Researcher: What surface does this nanobody cover on its target, a helix-turn-helix type 11 domain-containing protein from Thermoproteota?

The target sequence: MLNEKDTHKVDIEERLERLEILLEKVLERISRLERILALNNDETARIASQLVVALALPAIEALEAARRVVAVTSSLEDPVSRSIVEVLADCEPLSISEITRRLRKLRGHASRTTVRKRLQILEKRGIVANIGTTARPLYTLTICIREDGEQNYE

The starting binder: QVQLQESGGGLVQAGGSLRVSCAASGRTSSLKAMAWFRQAPGKEREFLAAMFSGGATQYGDSVRGRFTISRDYAKNSVDLQLDGLRPEDTAVYYCAAMVRIRIVGSVEAYAYWGQGTQVTVSS

Structure prediction before any mutation:
């Protein structure tokens, strides 16, 4: 959702999306080649194709995480809130304690009380969602819920 | 496209322990979490525990501290260790798998279900 014009953030987001699409197309072509090579019993070329895919998958995951960060943080001025989004960017649901622990690694310090208060604000704004219970919350980015189970993203 | 098979159920005396296992097969790379539920006769399915693909865990309040969810990578299974069993823990225990991240305790969050394994706790 874009209420203020931030053409720099939108431009970076578009560039990341184009890279992601291109890399996915490359992986699909490599997968087709792997099937063809398997049919022709070319074991060396088949193994090489599998290794290229294995190396490219982490890059795709990193680009997806970076795109989520850019899309979400364009409206956030608070550095702690931005860091929380970064910690959640890979769509792994996390408890408050785990978010706090990862923030300490990222920022050098973090308090559970501050993290809890920021998560409540982010949840009210629709940026994060609690998919656990009220007593034992487990947070993920709202964009991660929409991405799971749907291929295309705007 | 994903099949879930529970094992390890049986009869145990109160205070005892039991380990139930869930093996997943098929297109398991799409799974976001695996979870355990139970259903006692005449009751609704109750959330017990879940493990997300990244390792995060969640437990139902009634079993917290007694049940432990873990992943056995050698068997490609998600296991639930049941300790301190009571007669009220008697139920069919179900394995379930989540494809889309949803609220962890909701039955509706899980697209695939096993057939269940019976756990019976005698006094």
């Amino acid at each position: 959702m874009l209420n203020e014009k931030d053409t720099h953030k939108v431009d970076i987001e578009e560039r990341l999306e184009r890279l992601e699409i291109l890399l996915e197309k490359v992986l699909e072509r490599i997968s087709r080649l792997e099937r063809i090579l398997a049919l022709n019993n070319d074991e060396t070329a088949r193994i090489a194709s599998q290794l290229v895919v294995a190396l490219a998958l982490p890059a795709i995951e990193a680009l997806e995480a970076a795109r989520r960060v850019v899309a979400v943080t364009s409206s956030l001025e608070d550095p702690v809130s931005r860091s929380i989004v970064e910690v959640l960017a890979d769509c792994e649901p996390l408890s408050i304690s785990e978010i706090t622990r990862r923030l300490r690694k990222l920022r050098g310090h973090a308090s559970r009380t501050t993290v809890r208060k920021r998560l409540q604000i982010l949840e009210k704004r629709g940026i994060v969602a609690n998919i656990g219970t009220t007593a034992r919350p487990l947070y993920t980015l709202t964009i991660c819920i929409r991405e799971d189970g749907e291929q295309n993203y705007e | 496209q994903v099949q879930l098979q529970e094992s390890g159920g049986g009869l145990v005396q109160a205070g005892g322990s039991l380990r139930v296992s869930c093996a997943a097969s098929g297109r398991t790379s799409s799974l976001k979490a695996m979870a355990w539920f139970r259903q006692a006769p005449g009751k609704e399915r109750e959330f017990l525990a879940a493990m997300f693909s990244g390792g995060a865990t969640q437990y139902g309040d009634s079993v917290r501290g007694r049940f432990t969810i873990s992943r056995d990578y050698a068997k490609n299974s998600v296991d639930l260790q049941l300790d301190g069993l009571r007669p009220e823990d008697t139920a069919v225990y179900y394995c379930a798998a989540m494809v889309r991240i949803r609220i962890v305790g909701s039955v509706e969050a899980y697209a695939y279900w096993g057939q269940g394994t019976q756990v019976t706790v005698s006094s």

Modeller: It covers a hydrophobic patch, formed by the target's Pro93, Ile131 and Leu138, and the charged residues around it. The binder's Phe52, in CDR2, rests on that patch, while Gln58 hydrogen-bonds to the backbone of target Arg136. From CDR3, Ile101, Ile103 and Val104 meet target Ile131, and Arg100 lies against target Asp148. Numbering is sequential along each chain, not by an antibody scheme. All structures and outcomes here come from computation, not experiment.

Researcher: Each trial edits the best binder so far, the reference. What does Ile101 to Lys do?

Modeller: It makes the design far less likely to bind, by the model. Ile101 sits against target Pro93 and Ile131, but the lysine variant has no reliable placement. Losing that hydrophobic contact may be too costly in this particular sequence. The starting design remains the reference.

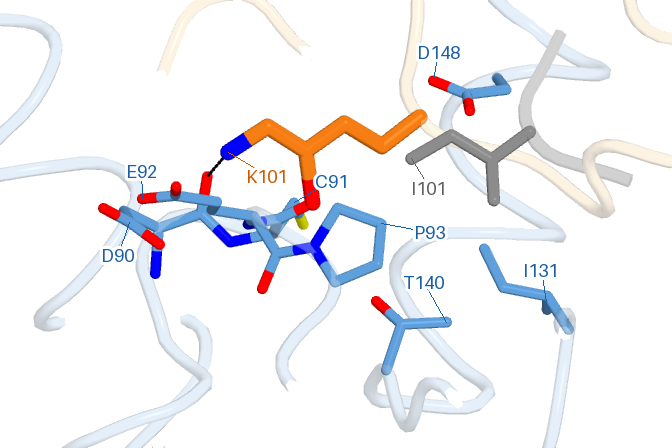
Ile101 to Lys, with the old side chain gray, the new one orange and target residues, including Pro93, Ile131 and Asp148, blue. Throughout, dashed lines are the polar contacts of just the one model drawn; only those that persist from model to model count as bonds in the text.

Researcher: And Phe52 to Glu?

Modeller: Binding becomes far less likely in the prediction. The ring spans target Pro93, Ile131 and Leu138, and with glutamate no convincing complex emerges. A carboxylate probably suits this nonpolar patch poorly, since it must shed water to sit there. Phe52 stays.

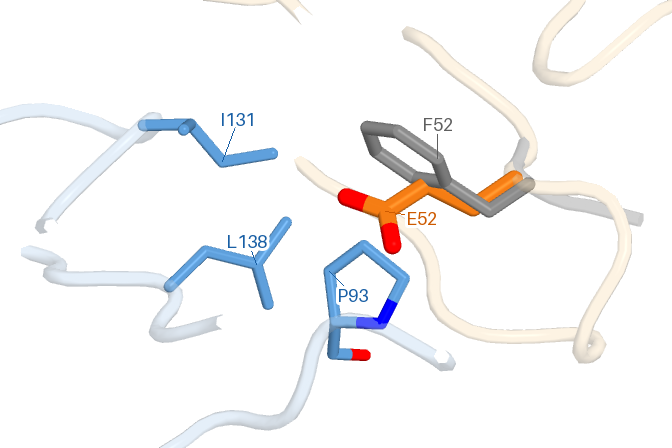
Phe52 to Glu, overlaid on the reference pose, with target Pro93, Ile131 and Leu138.

Researcher: What about Gly54 to Lys, also in CDR2?

Modeller: That design is more likely to bind, by the model, and becomes the reference. Glycine only grazes target Glu92, whereas lysine lies against Asp90 and Glu92 and hydrogen-bonds to Glu92 through its backbone. The backbones of binder Gly55 and Ala56 now bond to Glu92 too, although binder Ile101 loses touch with target Pro93. A positive side chain plausibly settles the loop against this acidic edge.

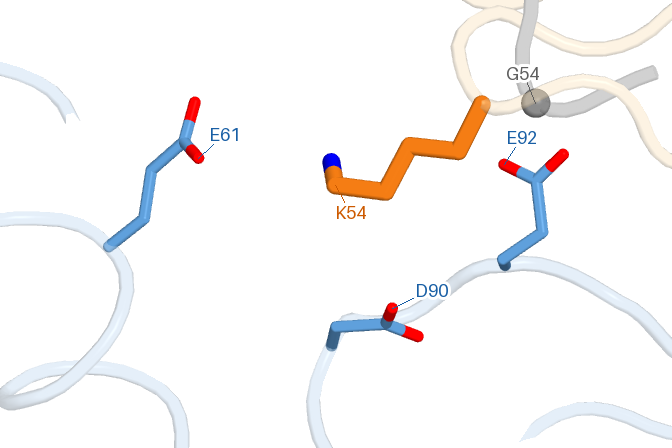
Gly54 to Lys, with target Glu61, Asp90 and Glu92.

Researcher: With Lys54 in place, how does Ile101 to Lys fare?

Modeller: Now the model finds binding more likely, and Lys101 is carried forward. Like isoleucine here, it touches target Ile131 and makes a backbone hydrogen bond to Asp148. It adds packing against target Pro93, Thr140 and Cys144, and a salt bridge with Asp148. Binder Lys32 also gains a hydrogen bond to target Gln151. Only Lys54 distinguishes this trial from the earlier one, so perhaps an anchored CDR2 lets Lys101 use both its hydrocarbon stem and its charged tip.

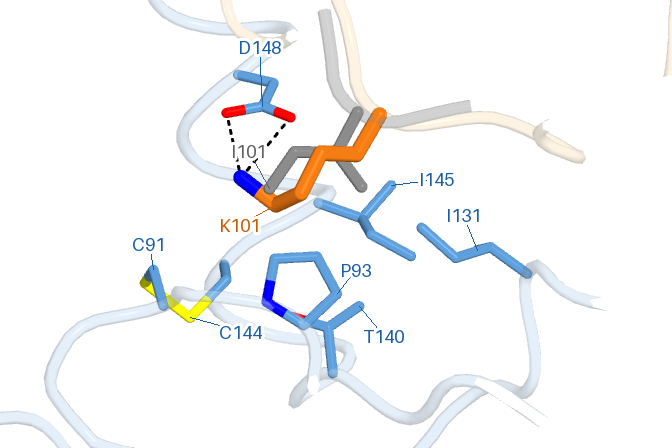
Ile101 to Lys, with target residues including Pro93, Ile131, Thr140, Cys144 and Asp148.

Researcher: What follows from Ser53 to Gly, in CDR2?

Modeller: The design is predicted to be far less likely to bind, so Ser53 stays. Either residue only brushes target Glu92, and binder Lys54 even gains a salt bridge with target Asp90. The contacts don't explain the drop, though glycine may loosen the loop.

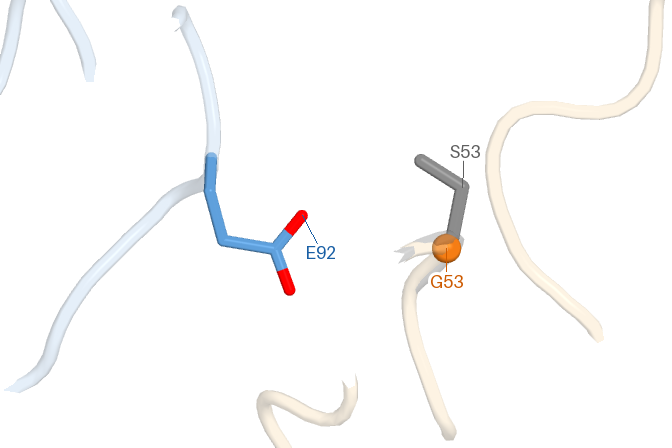
Ser53 to Gly, beside target Glu92.

Researcher: And Gly55 to Asn, in the same loop?

Modeller: Far less likely to bind, by the model. Glycine's backbone bonds to target Glu92, while the asparagine variant cannot be placed with confidence. The turn may need a backbone shape that glycine adopts more easily. The edit is dropped.

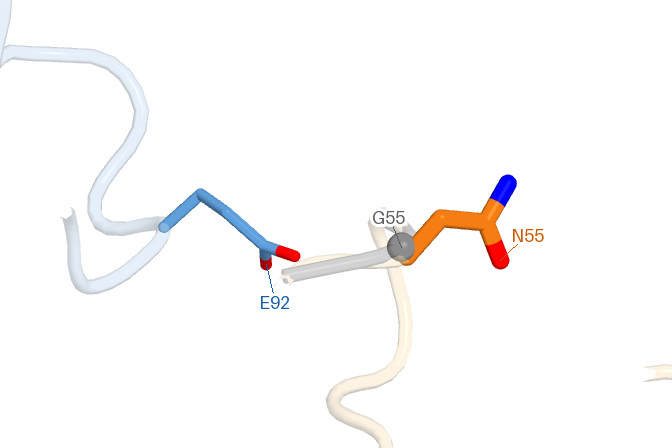
Gly55 to Asn, overlaid on the reference pose, with target Glu92.

Researcher: How about Tyr59 to Pro, at the end of CDR2?

Modeller: The model makes binding much less likely, and Tyr59 is kept. It has no lasting target contact, yet the variant finds no dependable pose. Proline removes a backbone hydrogen-bond donor and could distort the stretch carrying binder Gln58.

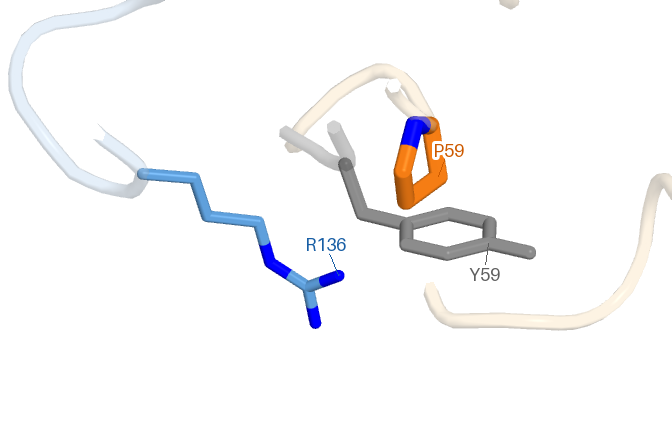
Tyr59 to Pro, with target Arg136.

Researcher: In CDR3, what does Arg102 to Asp do?

Modeller: It leaves the design far less likely to bind, by the model. Arginine scarcely meets target Ile131, so that contact hardly explains why the variant lacks a clear pose. Reversing the charge near an acidic surface may be responsible. Arg102 remains.

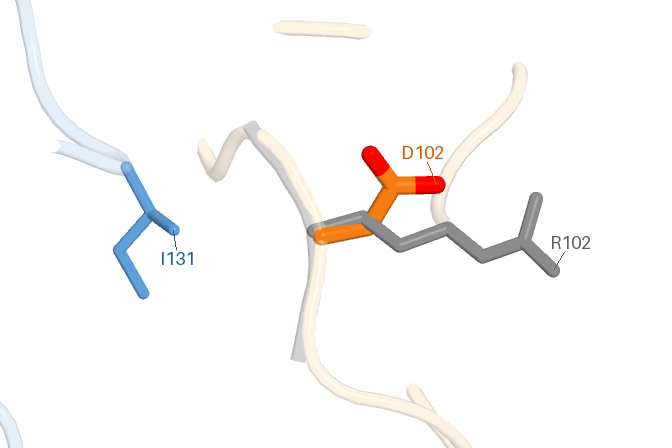
Arg102 to Asp, overlaid on the reference pose, with target Ile131.

Researcher: And Arg27 to Pro, in CDR1?

Modeller: Binding is predicted to be far less likely, so the reference stands. Neither residue holds a steady target contact, but binder Lys101 loses its packing against target Thr140. An indirect effect through loop shape is possible.

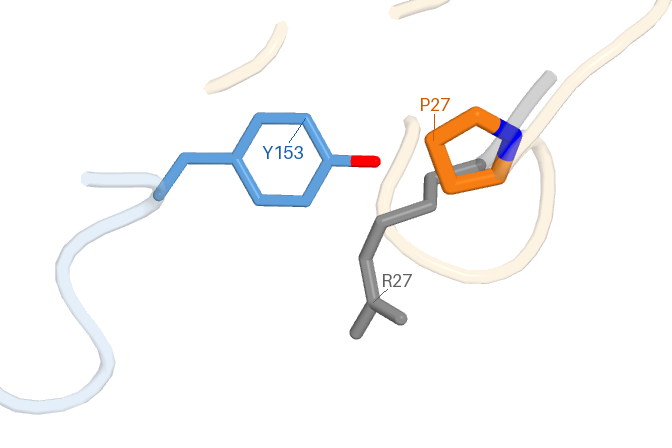
Arg27 to Pro, with target Tyr153.

Researcher: What about Lys32 to Glu, also in CDR1?

Modeller: By the model, that variant is much less likely to bind. Lysine forms a salt bridge with target Asp148 and a hydrogen bond with Gln151, whereas glutamate yields no trustworthy complex. It would presumably repel Asp148. Lys32 stays.

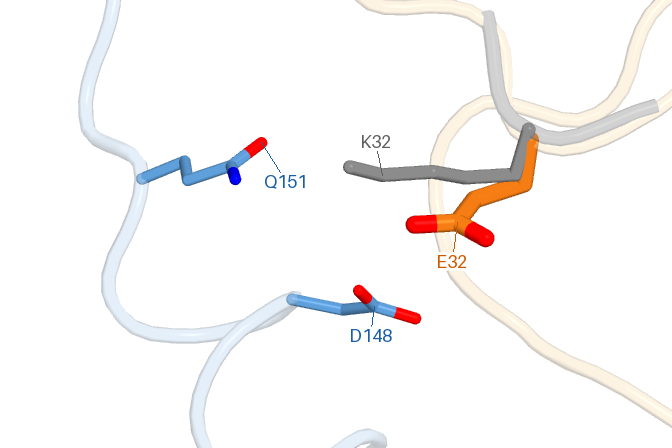
Lys32 to Glu, overlaid on the reference pose, with target Asp148 and Gln151.

Researcher: How does Arg27 to Gly come out?

Modeller: Far less likely to bind, the model says, and it is set aside. Arg27 has no stable contact to lose, yet the variant's placement is uncertain. Since both rigid proline and flexible glycine do poorly, arginine's charge or its support of the loop may matter.

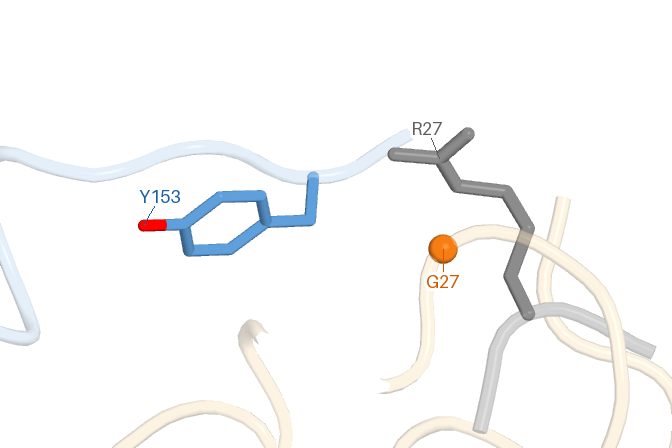
Arg27 to Gly, with target Tyr153.

Researcher: Back in CDR3, what of Arg100 to Tyr?

Modeller: The prediction is that binding is far less likely, so the reference holds. Arginine lies against target Asp148, and tyrosine gives no settled pose. A bulky neutral ring apparently cannot replace a flexible positive side chain there.

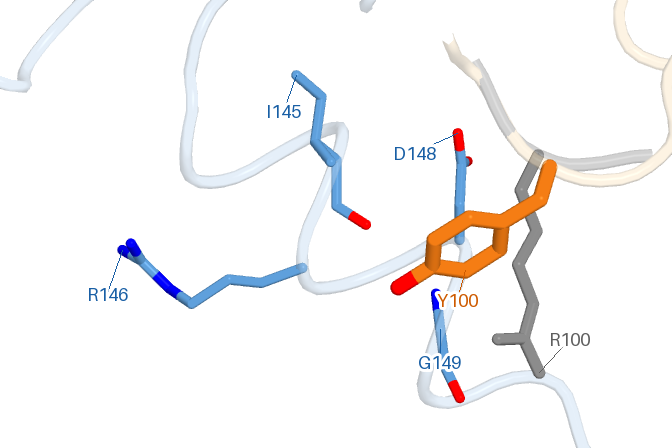
Arg100 to Tyr, overlaid on the reference pose, with target Ile145, Arg146, Asp148 and Gly149.

Researcher: And Arg100 to Ser?

Modeller: Also far less likely to bind, by the model, and not kept. No reliable pose replaces the one with arginine on target Asp148. Serine is small, so crowding alone is unlikely to explain both results.

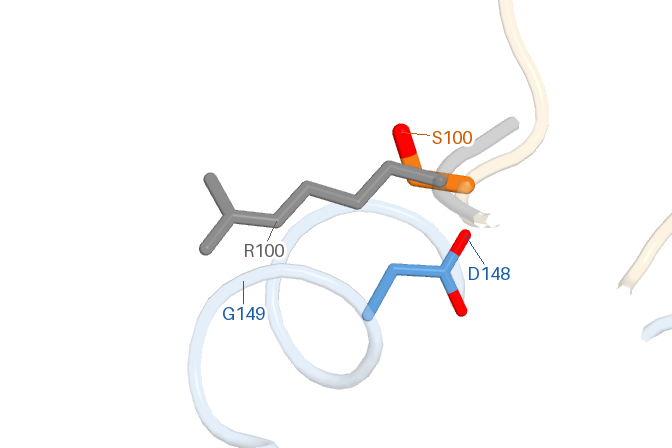
Arg100 to Ser, overlaid on the reference pose, with target Asp148 and Gly149.

Researcher: What does Arg100 to Pro give?

Modeller: A design much less likely to bind in the model, again without a clear placement. Proline may strain the loop, but all three replacements remove a long, positive side chain beside target Asp148, which suggests a shared cause. Arg100 stays.

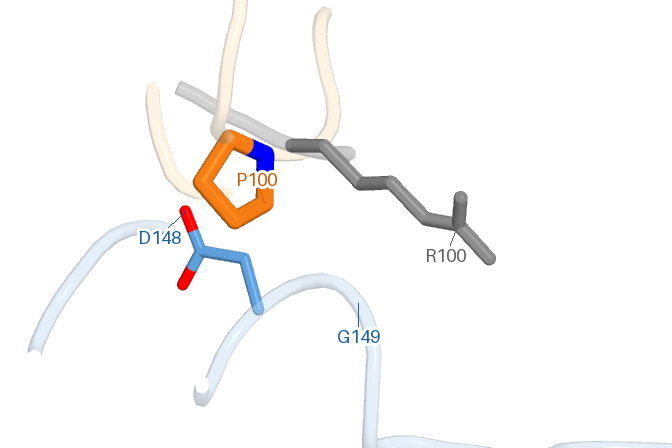
Arg100 to Pro, overlaid on the reference pose, with target Asp148 and Gly149.

Researcher: In CDR2, how about Lys54 to Trp?

Modeller: Modelled binding becomes far less likely, so Lys54 is retained. Lysine fits against target Asp90 and Glu92, while the tryptophan variant has no convincing pose. A large uncharged ring seems ill suited to that acidic edge.

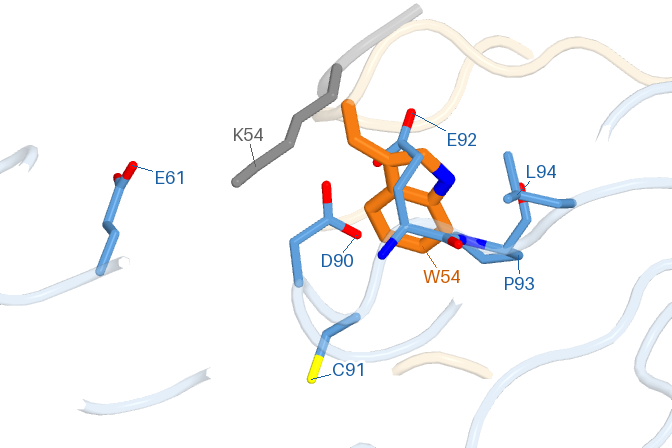
Lys54 to Trp, overlaid on the reference pose, with target residues including Glu61, Asp90 and Glu92.

Researcher: And Ser30 to Arg, in CDR1?

Modeller: It is about as likely to bind as the reference, by the model, and is not adopted. Serine has no persistent contact, and arginine hydrogen-bonds to the backbone of target Gln151. That bond may only repay the cost of holding a long side chain still.

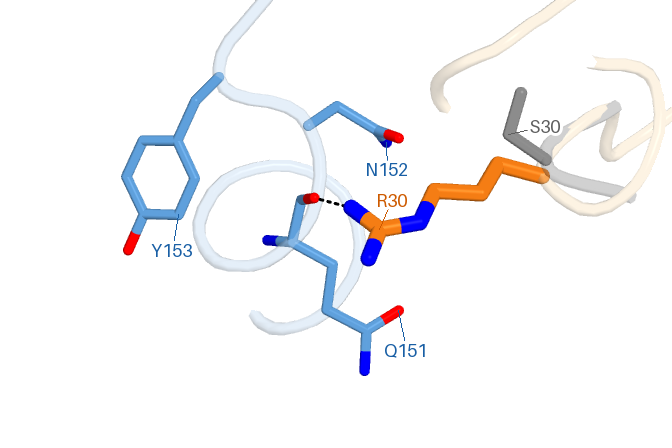
Ser30 to Arg, with target Gln151, Asn152 and Tyr153.

Researcher: What happens with Ala56 to Thr, in CDR2?

Modeller: The design is far more likely to bind, by the model, and becomes the reference. Threonine keeps alanine's packing and backbone hydrogen bond with target Glu92, and adds hydrogen bonds to Glu92 and the backbone of Pro93. Its hydroxyl probably finds these partners with little rearrangement.

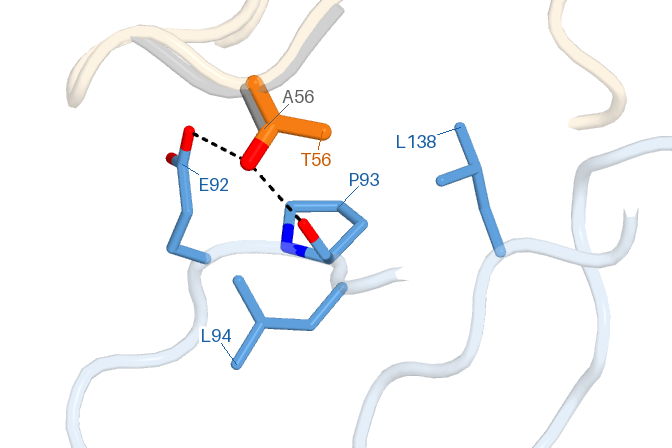
Ala56 to Thr, with target Glu92, Pro93, Leu94 and Leu138.

Researcher: And Gln58 to Asp, nearby?

Modeller: That makes binding far less likely in the prediction, so Gln58 stays. Glutamine bonds to the backbone of target Arg136 and leans on Leu138, while the aspartate variant cannot be placed reliably. Aspartate is shorter and lacks the amide's hydrogen-bond donor, which may explain the loss.

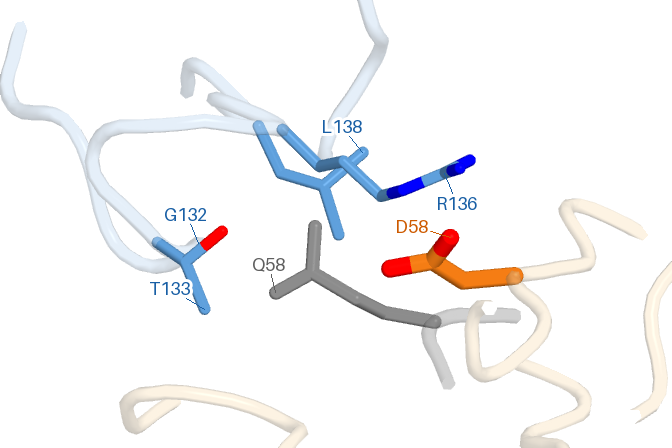
Gln58 to Asp, with target Gly132, Thr133, Arg136 and Leu138.

Researcher: Which design is best overall?

Modeller: The one combining Gly54 to Lys, Ile101 to Lys and Ala56 to Thr. By the model it is far more likely to bind than the start, and its interface is confidently predicted.

Its sequence: QVQLQESGGGLVQAGGSLRVSCAASGRTSSLKAMAWFRQAPGKEREFLAAMFSKGTTQYGDSVRGRFTISRDYAKNSVDLQLDGLRPEDTAVYYCAAMVRKRIVGSVEAYAYWGQGTQVTVSS

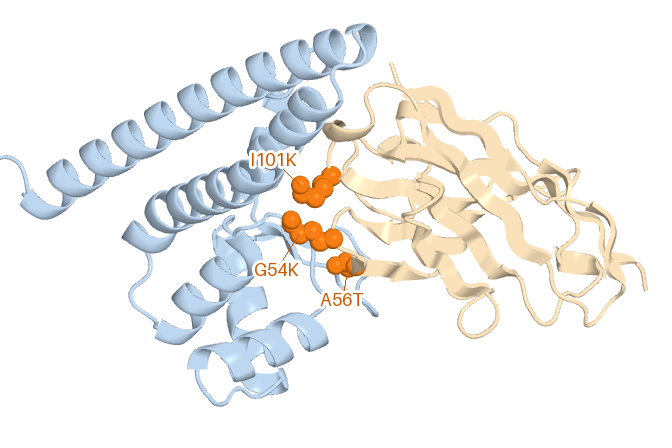
The whole final complex, with the target pale blue, the binder pale orange and the changed side chains Lys54, Thr56 and Lys101 as orange spheres.

Researcher: So what does this target want from a binder?

Modeller: The predictions favor a hydrophobic centre with polar and positive residues around it. Binder Phe52 and Ile103 supply nonpolar cover around target Pro93 and Ile131, Val104 pairs with Ile131 backbone to backbone, and Gln58 offers an amide to the backbone of target Arg136.

At the target's Asp90 and Glu92, they favor a positive Lys54, glycine at 55 and a small hydroxyl-bearing Thr56 in the binder. Around target Asp148, they favor the binder's long, positive Lys32, Arg100 and Lys101, the last only once Lys54 is present. Binder Arg27, which forms a salt bridge with target Glu154 in the final complex, is also worth keeping.

They disfavor acidic replacements at binder positions 32, 52, 58 and 102, aromatic rings in place of Lys54 or Arg100, and new prolines or glycines at the loop positions tried, even where the original residue makes little contact with the target.